Scientist: What is the target, and where is the site?

Colleague: It is a DUF2564 family protein from Bacillaceae, possibly just one domain, and the site lies on its helices. Every structure and binding effect here is a prediction, with no measurement behind it.

Scientist: The target sequence is MYVLTNEENEVYTGYNDIQDLNMSIQSAQKIVGRATMSMDEEQLEGATQAVSEARSKLVDANANSTGFDNEFLQQSEKLLSQCEEQLNEAKQ

The starting binder, a nanobody numbered sequentially along its chain, is EVQLQASGGGLVQAGGSLRLSCAASRSISSFLDMGWYRQAPGKQRELVASISRGGFIYYPDSVKGRFAISRDNAENTVYLQMNSLKPEDTAVYYCNTADSDLRQFWGQGTQVTVSS

The two are predicted to dock like this:
């Protein structure tokens, strides 16, 4: 955890949230990929939870963004939207 | 370029319920997400519920099981049903959304006060 390195810490504390978001998206991608290949009901439910958690972190990151990280947030949105679409289609 | 109007706050006794509404000035079907935040005096703003365009819902542990977010695309409105209210839920509640360009839009707050 990158916890407080200088007097501008509120922005840099949000930096740890950005790192956490990136890891959550990567985890969601893996979990969705496995669940959609297996079509196992328990794995699909776990994928739903992982996607929901990643989405909440993206929502917070967007709300706290100063515009400095817009390119990262746009890519994060694209990746997470793809996960959501794949999962919704699999659960039909 | 979207305007959000939050309403439905008020004074309620502990254990009571309130339903907040967030009406948008244009179609909400194009938004990536809709969220409810709250802020009490002297505290940081915190997310209390969110719902994505695809229907993925999140609550933090502090409100899970007591709050329910929903959206009505035909009415361009997002709701927050708050049950089993506690004095620590006292805050100004704000709704928020992001469009496909990640531009953020915030409603004006609505006060919720829970008396013991």

Each mutant carries swaps in the binder and is compared with the parent, the best design so far. In CDR1, D33 rests against target V59. What is your verdict on D33I: help, hindrance or neither?

Colleague: A large predicted hindrance, with no reliable pose. This position may need a polar group, which isoleucine lacks.

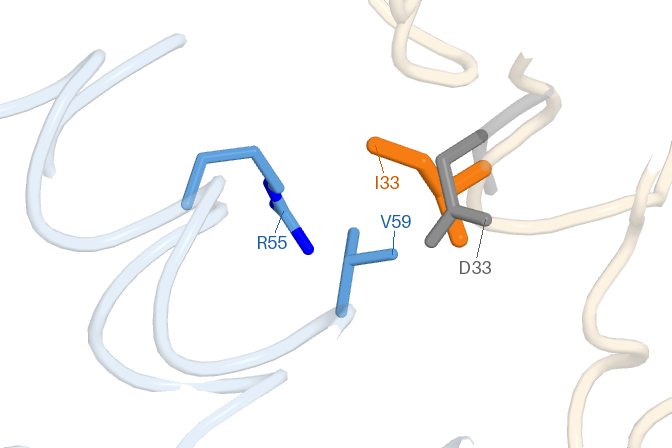
D33I beside target R55 and V59, with old side chains gray, new ones orange and target residues blue. Throughout, dashed lines are the polar contacts of just the one model drawn; some don't hold up in repeat predictions, and the text doesn't count them.

Scientist: S50 in CDR2 has no steady contact, while Q104 in CDR3 lies against target N62 and A63. Would binding be better or worse after S50Q and Q104V?

Colleague: Far worse, by prediction, and the pose is uncertain. Valine offers no side-chain hydrogen bonds near target N62, but either swap could be responsible.

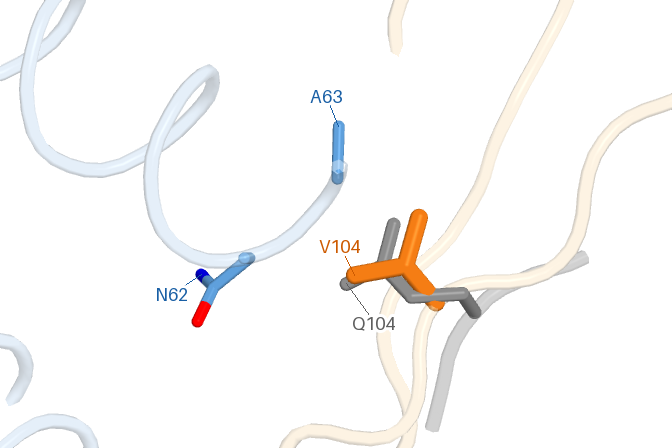
Q104V with target N62 and A63.

Scientist: L32 in CDR1 touches target E77, and the backbone of G54 in CDR2 hydrogen-bonds to target N88. Characterise the effect of L32V with G54H.

Colleague: Favourable: predicted binding improves, and this becomes the parent. V32 keeps its contact. H54 keeps the backbone bond, lies against target S81, E84 and E85, and hydrogen-bonds to both glutamates. Binder S52 also gains a bond to E84, though binder D33 now sits near the like-charged target E77. Histidine plausibly suits this acidic patch, but the swaps share the credit.

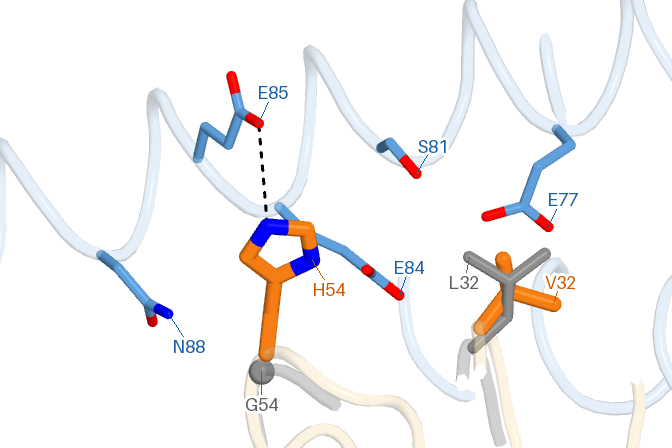
G54H and L32V with target E77, S81, E84, E85 and N88.

Scientist: Binder S52 touches target R55 and bonds to E84, while D101 in CDR3 grazes target N70 and Q74. Do S52G and D101W help or hinder?

Colleague: They hinder greatly in the model. Glycine has no steady contact, and tryptophan still only grazes the target. Binder H54 also loses its bond to target E85. Removing the serine hydroxyl may weaken the network around those glutamates.

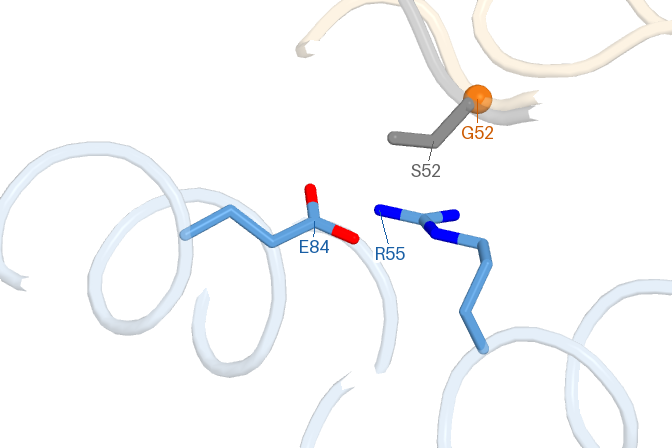
S52G with target R55 and E84.

Scientist: L102 in CDR3 nestles against target L73, Q74 and E77. Better or worse after L102F?

Colleague: Worse, the prediction says. Phenylalanine touches the same residues, so the contacts don't explain it. Perhaps a flat ring fits less snugly than leucine.

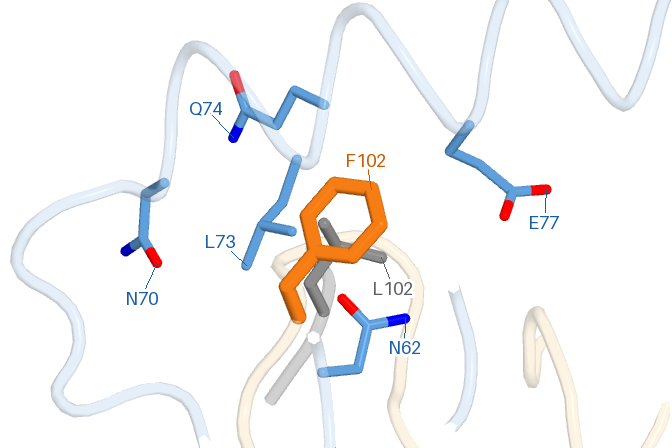
L102F with target N62, N70, L73, Q74 and E77.

Scientist: Binder Q104 now bonds to the backbone of target N62 and touches N62 and A63. How would you characterise Q104N?

Colleague: Strongly favourable for predicted binding, giving a new parent. Asparagine gives up A63 but bonds to both the backbone and side chain of N62. The backbones of binder D101 and L102 gain bonds to target Q74 and N62, respectively. An amide one carbon shorter seems to seat the whole loop better.

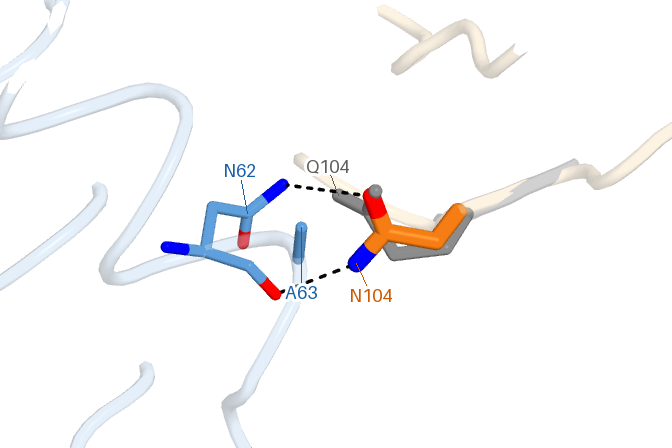
Q104N with target N62 and A63.

Scientist: Binder S52 still meets target R55 and E84. Your verdict on S52H?

Colleague: A severe hindrance, as computed, with no dependable pose. Histidine can hydrogen-bond too, but its ring is probably too large for serine's place.

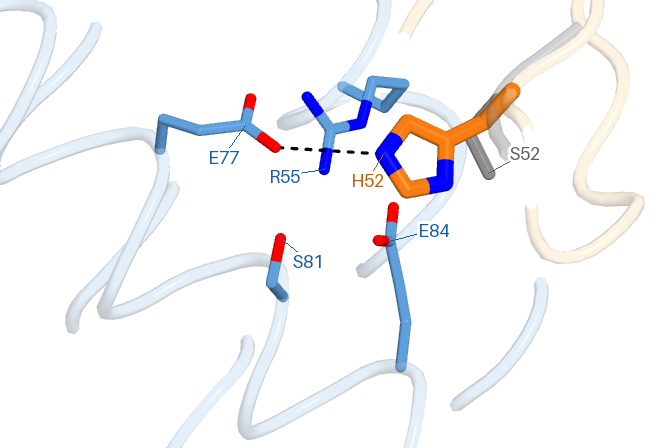
S52H with target R55, E77, S81 and E84.

Scientist: Binder V32 leans on target E77. Would V32Y bind better or worse?

Colleague: Much worse, we would expect. Tyrosine finds no steady contact. Binder D33 and L47 lose target V59, binder Y37 loses its bond to target D60, and binder R53 comes near target R55, another positive charge. The bulky ring may disturb how the binder sits.

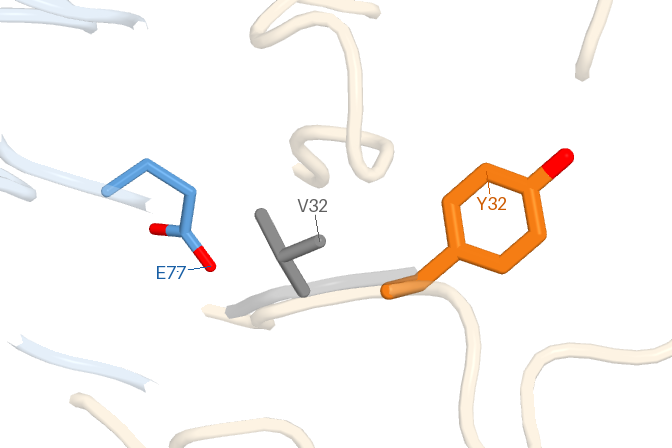
V32Y with target E77.

Scientist: Take binder S52, against target R55 and E84, and binder I57, whose backbone bonds to the target's own S52. Characterise S52F with I57K.

Colleague: Very unfavourable: predicted binding suffers and no trustworthy pose emerges. Crowding at binder position 52 would fit the histidine result, though the lysine may contribute.

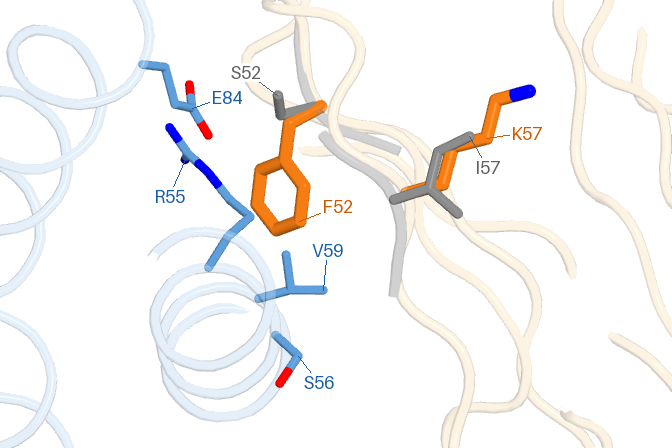
S52F and I57K laid onto the parent's pose, with target R55, S56, V59 and E84.

Scientist: F56 in CDR2 covers target T48, V51, E84 and L87, and binder D101's backbone bonds to target Q74. Are F56S and D101E a help or a hindrance?

Colleague: A predicted hindrance. Glutamate keeps the backbone bond. Serine bonds to target E84 but abandons the other three residues, and binder H54 loses both glutamate bonds. One new hydrogen bond probably cannot replace a ring covering a largely nonpolar patch.

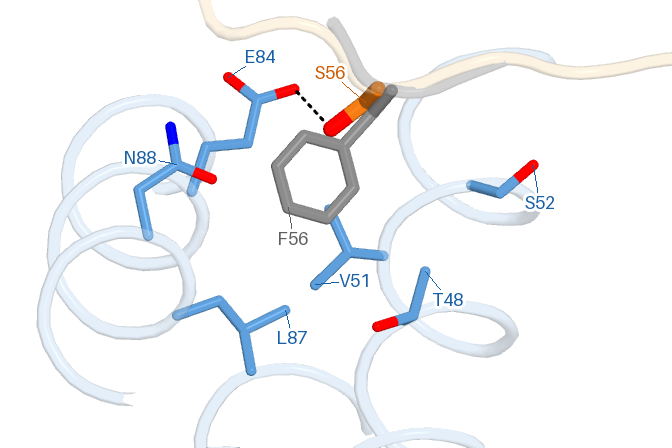
F56S with target T48, V51, S52, E84, L87 and N88.

Scientist: Binder H54 engages target S81, E84, E85 and N88, and binder I57's backbone bonds to target S52. Better or worse with H54G and I57T?

Colleague: Worse, according to the model. The backbone bonds to N88 and S52 survive, but histidine's side-chain contacts vanish. That supports a role for it, although threonine's effect isn't separated.

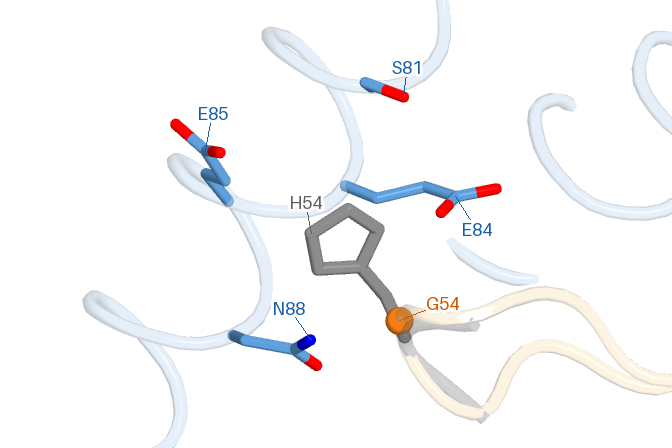
H54G with target S81, E84, E85 and N88.

Scientist: Binder D33 touches target V59 and lies near E77, while Y58 in CDR2 rests on target S56. What is the effect of D33Y with Y58W?

Colleague: Favourable: binding is predicted to improve, and both swaps carry forward. Y33 keeps V59, bonds to target N62 and removes the like-charge pairing. W58 spans target S52 and S56. Binder Y37 also reaches target V59, and binder D101's backbone bonds to target N70. Unlike isoleucine, tyrosine combines packing with a polar tip, which may matter, though neither swap is seen alone.

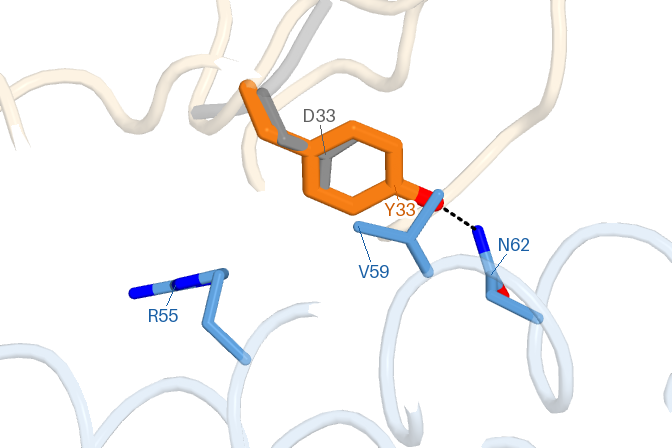
D33Y with target R55, V59 and N62.

Scientist: Binder S52 contacts target R55 and E84, and binder W58 covers target S52 and S56. Your verdict on S52Y with W58Y?

Colleague: A major predicted hindrance, and the pose shifts. Y52 reaches target T48 and V51 and bonds to E84, while Y58 bonds to target E53. But binder V32 loses target E77, and binder Y33 and Y37 lose their bonds to target N62 and D60. Making room for Y52 may pull the binder off those anchors.

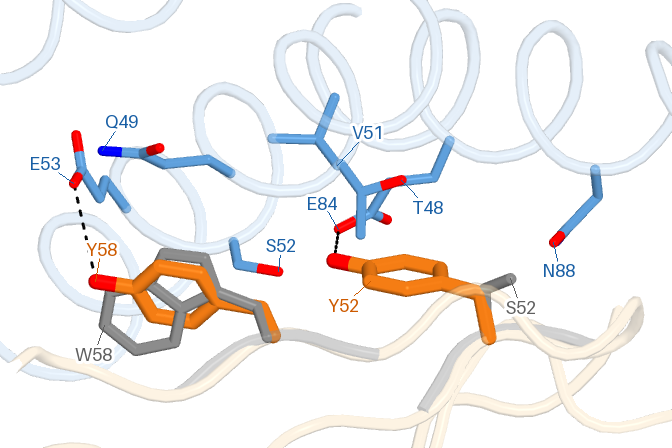
S52Y and W58Y, with the old binder laid onto the new pose, beside target T48, Q49, V51, S52, E53, E84 and N88.

Scientist: Binder S52 has those same partners, and binder N104 bonds to target N62's backbone. Would S52M with N104G bind better or worse?

Colleague: Far worse in the prediction, without a credible pose. Methionine may crowd serine's place, and glycine removes the amide that grips N62. Either could account for it.

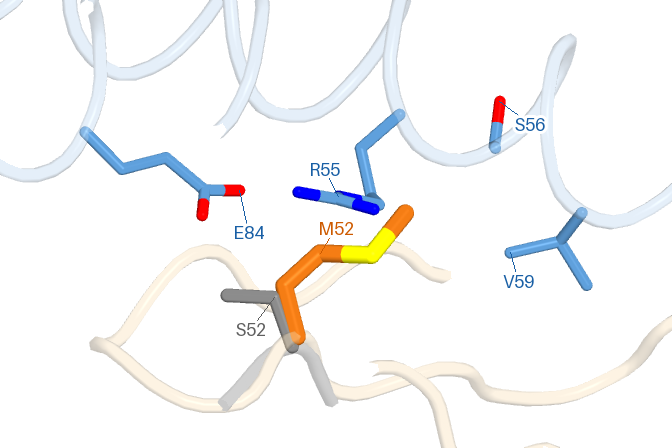
S52M laid onto the parent's pose, with target R55, S56, V59 and E84.

Scientist: Binder V32 touches target E77, and binder Y33 meets target V59 and N62. Characterise V32S with Y33K.

Colleague: Strongly unfavourable, as modelled. Serine hardly reaches E77. Lysine touches V59 and bonds to its backbone, but the tyrosine's bond to N62 is gone. Binder D101 also loses its bonds to target N70 and Q74, suggesting that changes in CDR1 can unsettle CDR3.

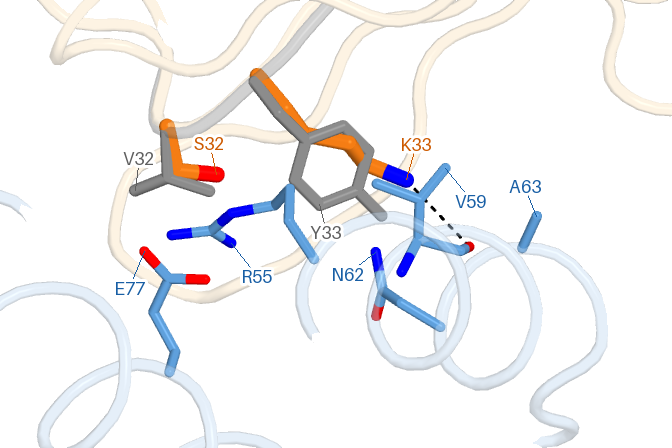
Y33K and V32S with target R55, V59, N62, A63 and E77.

Scientist: Binder W58 lies over target S52 and S56, and A98 in CDR3 just brushes target N62. Do W58S and A98H help, hinder or neither?

Colleague: They are predicted to hinder. S58 keeps only target S52. H98 touches target V59 and bonds to N62, but binder Y33 loses its own N62 bond and binder D101 its N70 bond. Histidine may simply displace an existing partner while serine covers less surface.

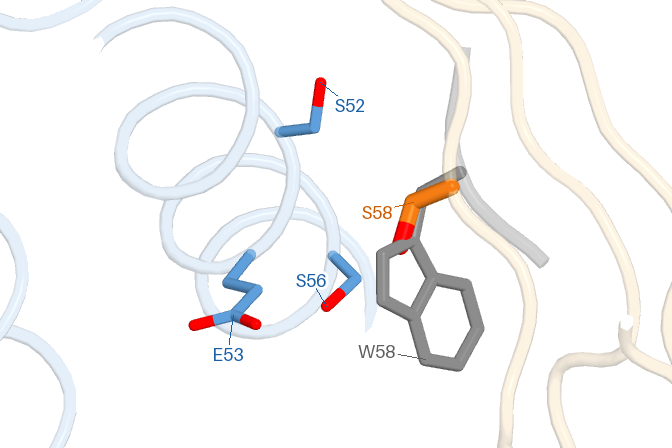
W58S with target S52, E53 and S56.

Scientist: Which design comes out best?

Colleague: The one carrying L32V, D33Y, G54H, Y58W and Q104N. Its modelled interface is confident, and it is predicted to bind far better than the start. Its sequence is EVQLQASGGGLVQAGGSLRLSCAASRSISSFVYMGWYRQAPGKQRELVASISRHGFIWYPDSVKGRFAISRDNAENTVYLQMNSLKPEDTAVYYCNTADSDLRNFWGQGTQVTVSS

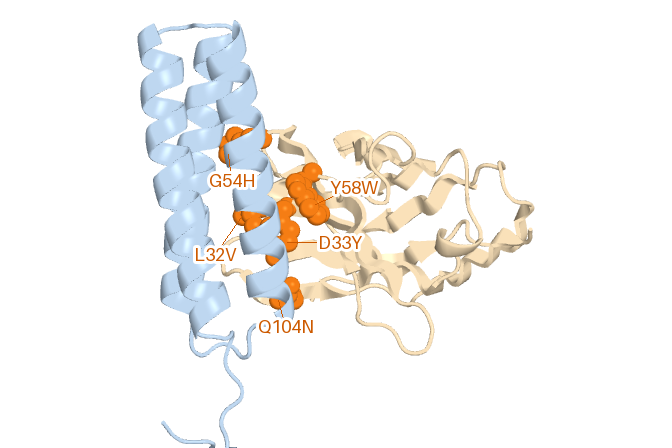
The final complex, with the target pale blue, the binder pale orange and side chains that differ from the start as orange spheres.

Scientist: So what does this target want from a binder?

Colleague: The predictions favour polar partners around target N62: a short amide at binder 104, the clearest single gain, and tyrosine at 33. Around target E84 and E85 they favour histidine at binder 54 and a small hydroxyl at 52. For packing, they prefer binder F56 over target T48, V51 and L87, a broad ring at binder 58, and modest aliphatic side chains at 32 and 102. Framework residues Y37, R45, L47 and W106 hold the target stretch from S56 to N64, while binder D101 bonds through its backbone.

Avoid aromatic rings at binder 32 and 102, isoleucine at 33, and shrinking 54, 56 or 58. Keep serine at binder 52, since every mutant replacing it has much poorer predicted binding. Several of these preferences rest on paired swaps, so they are less certain than those seen alone.